Mutating a minibinder against bacterial methylmalonyl-CoA epimerase

The target was a bacterial methylmalonyl-CoA epimerase, the enzyme that interconverts the two epimers of methylmalonyl-CoA.

Target sequence: MSNNGFPEALAALPAGTAGHVDHIGVAVPDLEQALVLYRDLLGLELERIEEVPQENVRVAFLKLDRQGGPGHLELLAPMSENGAIAAFIAKRGPGLHHVAVAARDVPLVLERCREAGLALIDQSPRLGAGGKQIAFVHPKGTGGVLLEICGPGPA

Starting minibinder, 81 residues: MSLKEEVEELLEKVMEHFGEIGGIRAFMLTAVAEDFLESGDEEMLKILLKVLRSIDEKDDEEFEKLFKEFMRLAIKKRRAQ

Here is the predicted structure of the unmutated complex.
Amino acid sequence: MSNNGFPEALAALPAGTAGHVDHIGVAVPDLEQALVLYRDLLGLELERIEEVPQENVRVAFLKLDRQGGPGHLELLAPMSENGAIAAFIAKRGPGLHHVAVAARDVPLVLERCREAGLALIDQSPRLGAGGKQIAFVHPKGTGGVLLEICGPGPA
Amino acid sequence: MSLKEEVEELLEKVMEHFGEIGGIRAFMLTAVAEDFLESGDEEMLKILLKVLRSIDEKDDEEFEKLFKEFMRLAIKKRRAQ
């Protein structure tokens, strides 16, 4: 039985609902400079830094709950001037990129989003980091938020 | 059909495959495409059509090259404003 690091309380929720904020992605031009604020000034614990070559991004994972609860701040820095995060920053400036909510049944939540008429970026869930299921929902119809649905991967 | 209409039609078609290029890139491609569809920038729409064709044809090598070029040019046009 794999929970991919999701809290066990997630499994007790109605399958078609979200349980909590899994992470908040923030686009930053310089990862080390952003860490001065979030890690050094605010004291958030830097858990790890990963490169995601397909997305051309370096990601710093900072724990949001210092008492051991779920949730990360993900700082997304471009690995090159020609990538999607660089384009995002050029278009909208640095800042909030996406919000990810945790769901125990990602396919069901995504289908409910489709039935509600939301524009989907991912038409079906795919595997993300750590074997999680993920799917992005376009900001049109969400109040301007790029929404990620994420949850445990298939068993 | 007009260039804009060709881009819109192909964009809708390839959205079925967007998960394959990564969610961050898929989002950004959609957002930048909306900008150039709105402005009617024919130079960028022609390049966008090539990007979309590479996704539709599943030509990964061509997609990687064209996507980077498209993002570079989109950034350049934004900075020139």

The site centred on the target helix from Ala84 to Arg92 and the loop before it, flanked by Gln54 and Glu55, a loop around Ile121, and another from His138 to Lys140. The binder met it mainly with helices 2 and 4. All structures and binding outcomes here were computed rather than measured. Each design was made from the best one so far, the incumbent, and compared with it.

1. E34K reversed the charge of the binder's Glu34, a helix 2 residue salt-bridged to the target's Lys140. Predicted affinity went down, and the start remained the incumbent. No reliable pose emerged, but two facing lysines would plausibly repel.

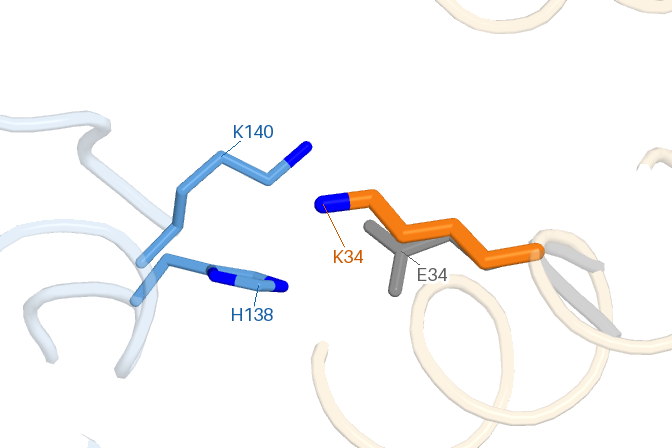
E34K near the target's His138 and Lys140, with the old side chain gray, the new one orange and target residues blue. Here and below, any dashes link polar atoms that lie close in one sampled model; the discussion ignores those that don't recur across predictions.

2. D35N neutralized Asp35 on binder helix 2, which paired with the target's Lys91. The predicted outcome was a loss of affinity. The complex could not be modelled with confidence; since asparagine is about the same size, the missing charge was the likely cause.

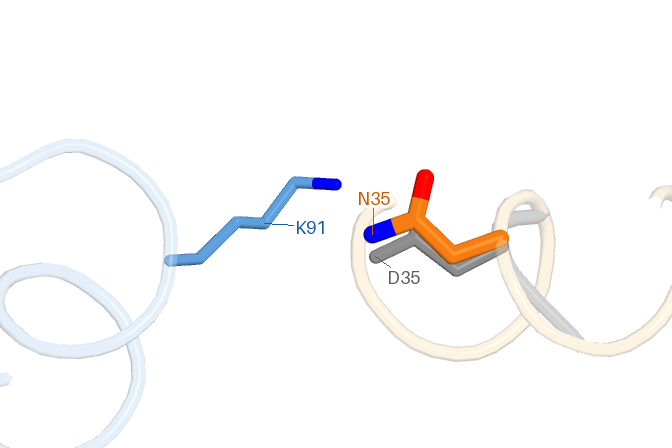
D35N beside the target's Lys91.

3. E34S put a short, neutral side chain in place of the binder glutamate that reached the target's Lys140. With it installed, the binder was predicted to be inferior, and its placement was uncertain. Serine adds no repulsion, so the glutamate itself seemed useful.

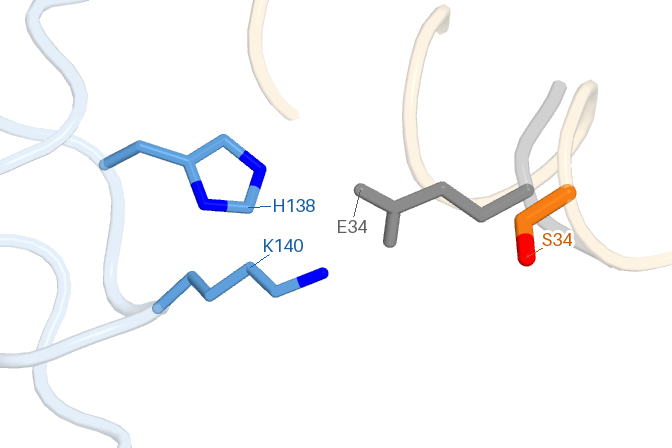
E34S with the target's His138 and Lys140.

4. F67Y added a hydroxyl to Phe67 on binder helix 4, which grazed the target's Ala84. The design was computed to bind about as tightly as the incumbent and was not kept. Tyrosine stayed just as peripheral. The binder's Met28 lost contact with target Lys91, and its Glu34 with target Lys140, so that salt bridge may not fully explain the earlier Glu34 results.

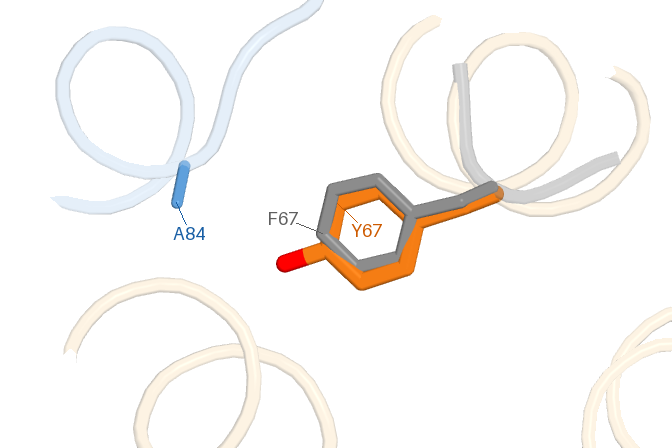
F67Y next to the target's Ala84.

5. K68Q removed the charge from Lys68 on binder helix 4, which rested against the target's Asn82. Modelled binding was on par with the incumbent, which stayed. Glutamine only brushed the target's Asn56 and Asn82, and the binder's Glu34 bridge again lapsed. The lysine probably contributed little.

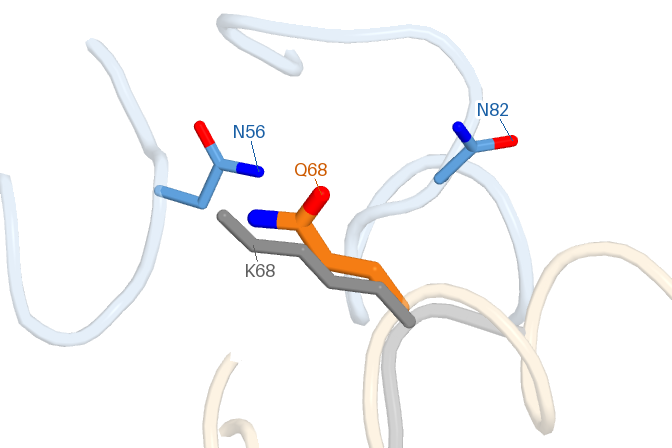
K68Q with the target's Asn56 and Asn82.

6. I24V/R25L changed two neighbours on binder helix 2. Ile24 lay against the target's Glu55, Ile85 and His97. Arg25 touched the target's Gln54, Glu55 and Ala84 and hydrogen-bonded to the Gln54 backbone, and both binder residues bonded to Glu55 through their main chains. Predicted affinity fell, with no dependable pose. Leucine cannot make arginine's side-chain hydrogen bond, a possible cause, though this design did not separate the mutations.

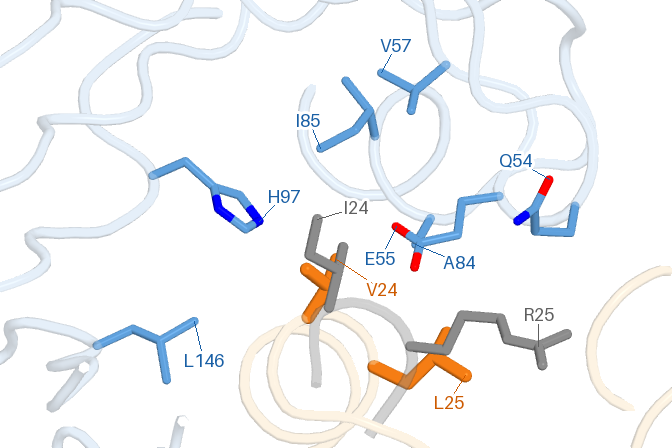
I24V/R25L among target residues including Gln54, Glu55, Ala84, Ile85 and His97.

7. A31D placed an acid on binder helix 2 where Ala31 touched the target's Lys91. The predicted outcome was a large gain of affinity, making this the incumbent. Asp31 formed salt bridges with the target's Lys91 and Arg92, plus a backbone hydrogen bond to Lys91. The binder's Phe27 also reached target His138, while its Met28 left Lys91. One carboxylate serving two adjacent positive charges probably drove the gain.

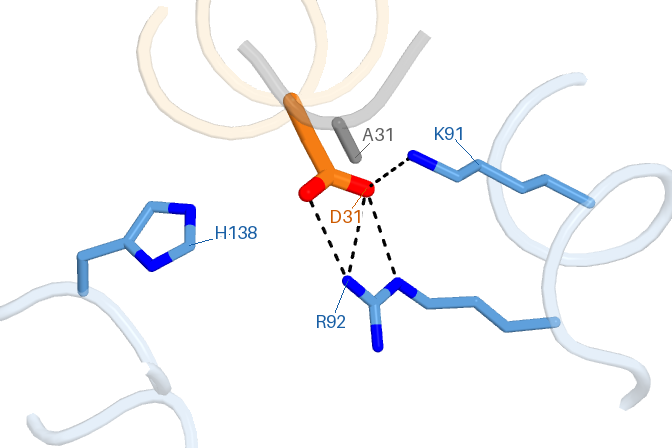
A31D with the target's Lys91, Arg92 and His138.

8. M15S shortened Met15 on binder helix 1, which skimmed the target's Leu120, Ile121 and Gln123. With serine installed, the binder was expected to be equivalent, and the incumbent stood. Contacts with the target's Ile121, Asp122 and Gln123 were similarly faint, suggesting a position at the margin of the interface.

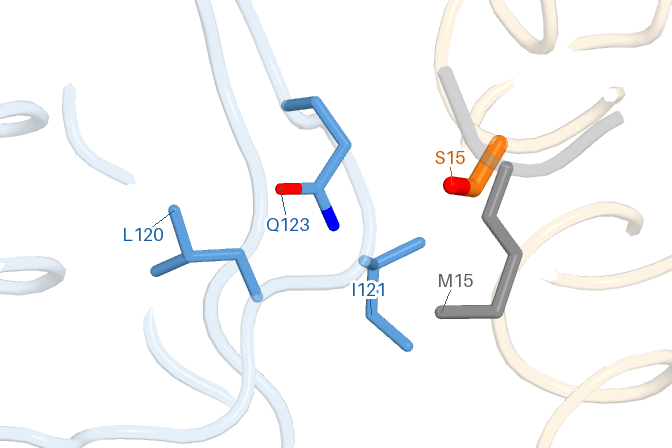
M15S near the target's Leu120, Ile121 and Gln123.

9. F18I replaced a ring on binder helix 1 that leaned on the target's Ile121. The result was computed to bind more tightly and was carried forward. Ile18 hardly reached Ile121, and the binder's Phe27 lost it too, but the binder's Thr30 gained a hydrogen bond to target His138. The smaller side chain may have let helix 2 settle differently.

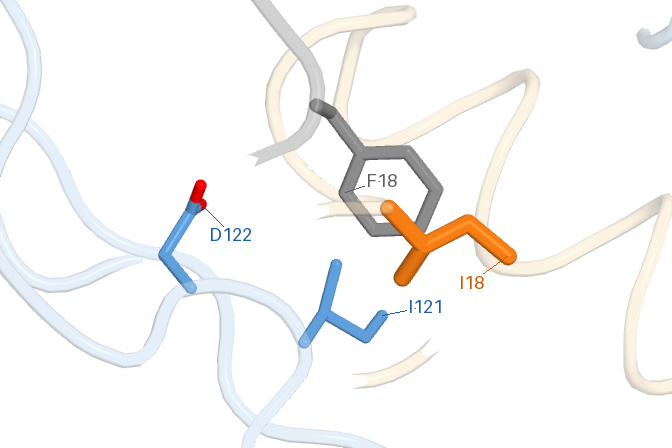
F18I beside the target's Ile121 and Asp122.

10. R25Y exchanged the binder arginine that bonded to the target's Gln54 backbone and touched its Glu55 and Ala84. Modelled binding was far looser than the incumbent's. Tyrosine contacted the target's Glu55, Gly83 and Ala84 and bonded to its Asn56 instead. Some packing appeared elsewhere, but the binder's Thr30 lost its hydrogen bond and its Ile75 left target Ala86 and Ala87. As with leucine, the missing arginine interactions were a plausible cause.

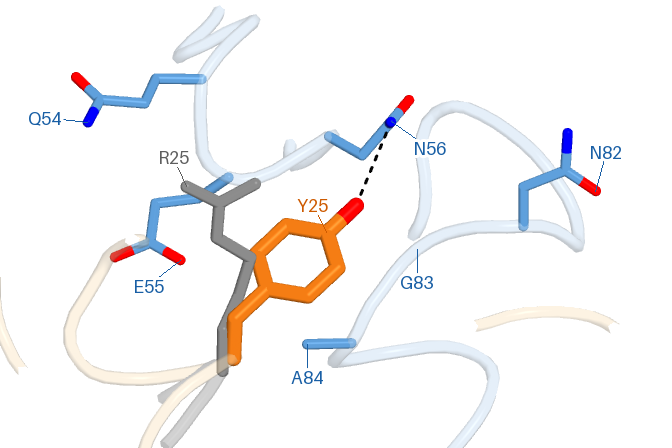
R25Y with the target's Gln54 to Asn56 and Asn82 to Ala84.

11. I24V/R78K trimmed the binder's Ile24, then touching target Ile85 and His97, and replaced its helix 4 Arg78, which lay against the like-charged target Lys91. Predicted affinity went up, and both mutations were kept. Val24 retained the His97 contact, and Lys78 touched Lys91 without the close approach of charges. Reduced repulsion may have helped, but neither mutation was tested alone.

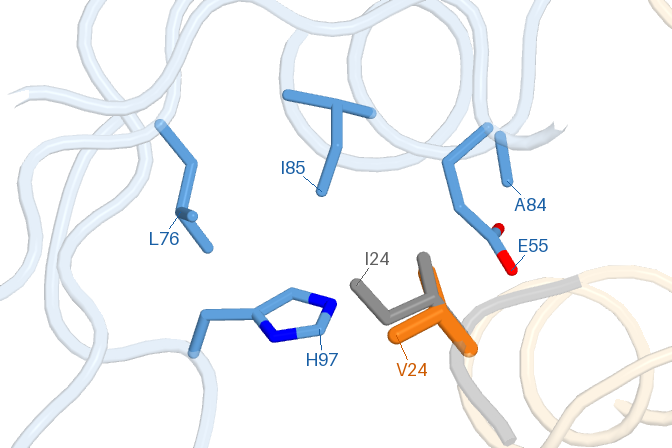
I24V with target residues including Glu55, Ile85 and His97.

12. E20Y put a ring on binder helix 1 where Glu20 made glancing contact with the target's Arg126. The prediction was essentially no change in affinity, so glutamate stayed. Tyrosine met Arg126 just as lightly, and presumably neither engaged it enough to matter.

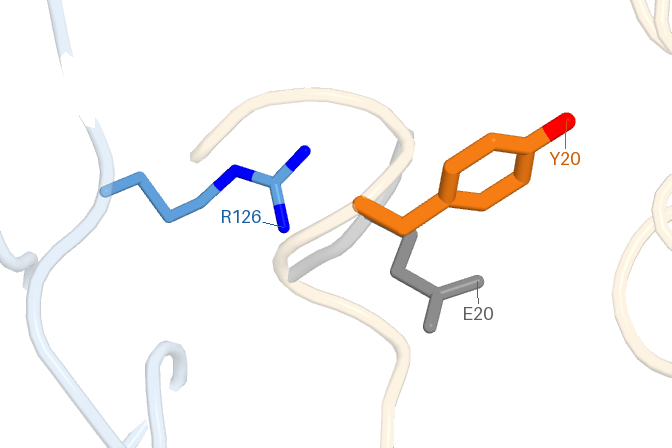
E20Y beside the target's Arg126.

13. G19F/M28Q altered the binder's helix 1 Gly19, which shared a main-chain hydrogen bond with target Ile121, and its helix 2 Met28, which sat on target Ala84, Ala87 and Phe88. With both installed, the binder was predicted to be far inferior and had no trustworthy pose. Crowding of a close backbone approach, a polar amide on a hydrophobic patch, or both could have been responsible.

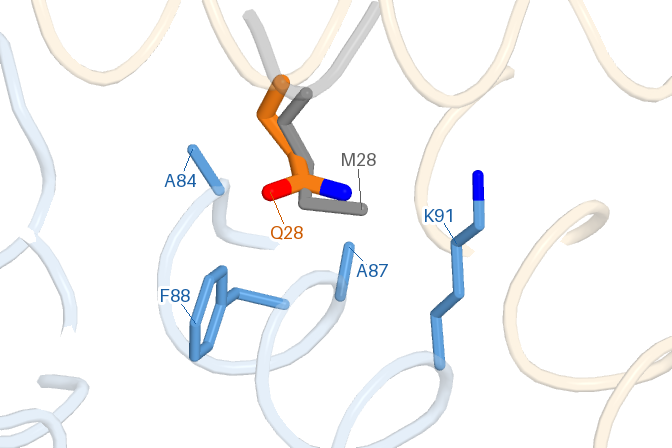
M28Q with the target's Ala84, Ala87, Phe88 and Lys91.

14. D31V swapped the binder aspartate bridging the target's Lys91 and Arg92 for a hydrophobic residue. The design was computed to bind far more loosely than the incumbent. Valine still touched Lys91, but the salt bridges and backbone hydrogen bond vanished, and the binder's Arg72 left target Asn82. This supported charge pairing as the main job of position 31.

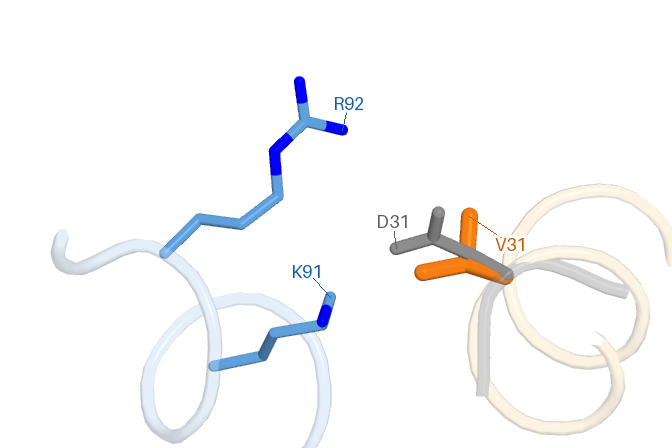
D31V facing the target's Lys91 and Arg92.

15. I21G removed the side chain of Ile21 on binder helix 1, which had no consistent contact with the target. Modelled binding was far weaker, and no pose was convincing. Interface contacts did not explain this; glycine may have loosened the helix or the binder's internal packing.

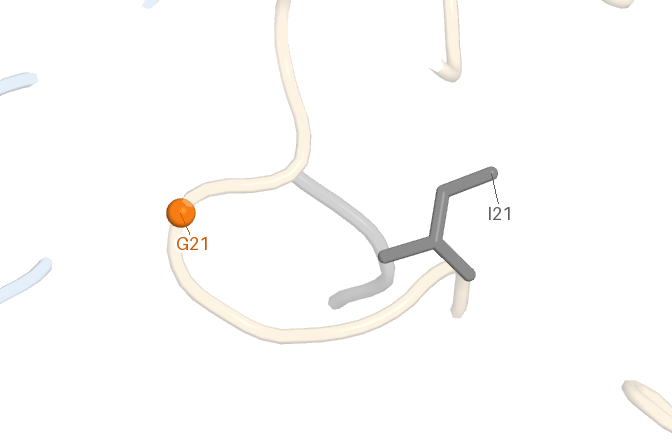
I21G, with no target residue near enough to be drawn.

16. V32L lengthened Val32 on binder helix 2, which just reached the target's Lys91. Predicted affinity rose, and this became the incumbent. Leucine only grazed the target's Ala87 and Lys91, but the binder's Phe27, Ile75 and Lys78 gained contacts with target His138, Glu81 and Ala90, respectively. The benefit was probably indirect, through the seating of helices 2 and 4.

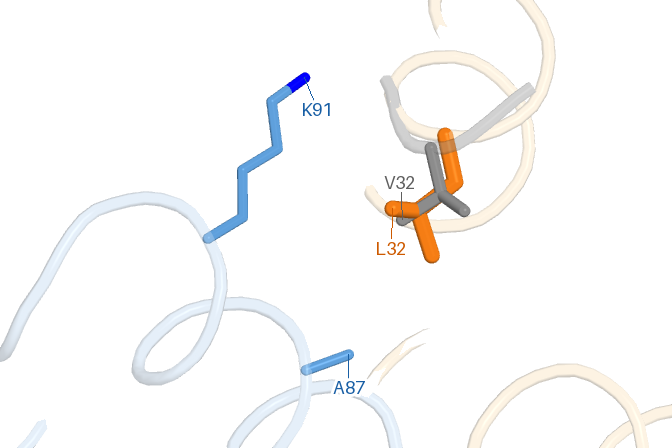
V32L near the target's Ala87 and Lys91.

17. M71F replaced Met71 on binder helix 4, which lay along the target's Asn82 and Gly83. The predicted outcome was a large loss of affinity. Phenylalanine kept those contacts and added target Ala84 and Ala87, while the binder's Arg72 lost Asn82. A rigid ring may have fitted this spot less well than flexible methionine, despite touching more of it.

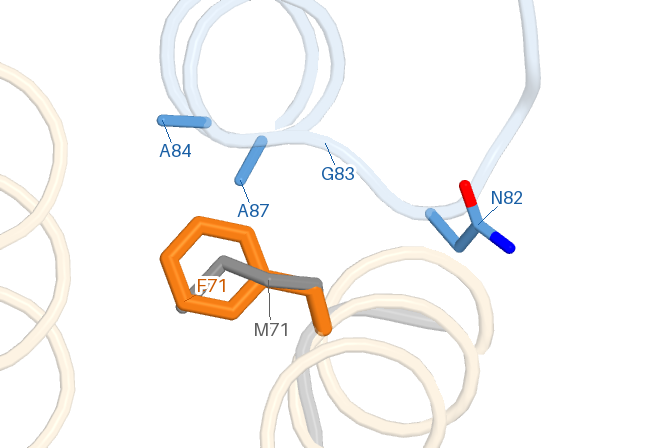
M71F with the target's Asn82, Gly83, Ala84 and Ala87.

18. F27S/D31E shrank the binder's Phe27, which contacted target Phe88, His138, Pro139 and Leu146, and lengthened the acid paired with target Lys91 and Arg92. With both installed, the binder was expected to be equivalent, and the incumbent stayed. Ser27 kept only Leu146, Glu31 held both salt bridges without the backbone bond, and the binder's Val24 regained target Ile85. Either the ring mattered less than its contacts implied or the mutations offset each other.

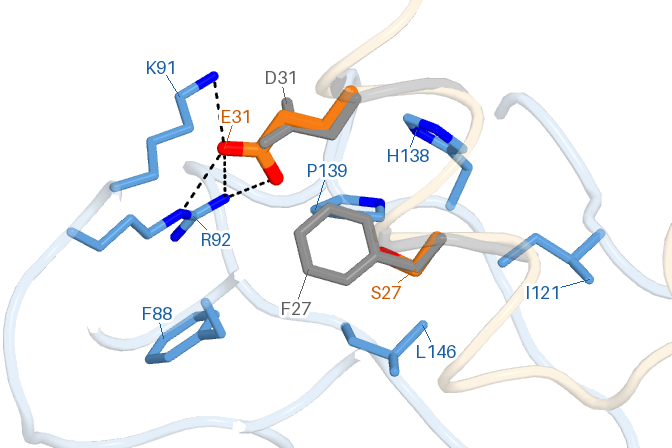
F27S/D31E with target residues including Phe88, Lys91, Arg92, His138, Pro139 and Leu146.

The best design overall was design 16, carrying F18I/I24V/A31D/V32L/R78K. It was predicted to bind far better than the start, with a confidently modelled interface.

Final sequence: MSLKEEVEELLEKVMEHIGEIGGVRAFMLTDLAEDFLESGDEEMLKILLKVLRSIDEKDDEEFEKLFKEFMRLAIKKKRAQ

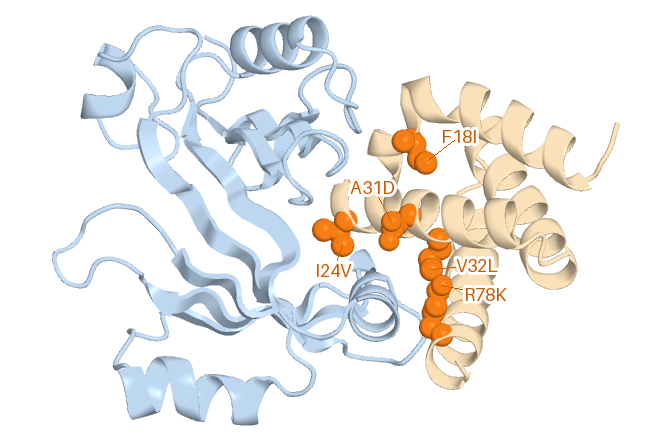
The final complex, with the target pale blue, the binder pale orange and side chains that differ from the start as orange spheres.

Most clearly, the predictions favored acids on binder helix 2 facing the target's basic residues: position 31 against Lys91 and Arg92, Asp35 against Lys91, and Glu34 against Lys140. They also favored the binder's Arg25, which ended up bonded to the target's Gln54 backbone and paired with its Glu55. In the best model, binder Thr30 hydrogen-bonded to target His138, while binder Met28, Met71 and Ile75 laid aliphatic side chains over the target's Glu81 to Ala90 stretch. Binder Phe27 packed broadly, though its necessity was unproven.

Around that core, the predictions preferred a binder with Ile18, Leu32, and Val24 together with Lys78. They disfavored removing any of the three acids, placing an aromatic ring at binder position 25 or 71, combining bulk at 19 with polarity at 28, and cutting Ile21 to glycine, even though it had no steady hold on the target.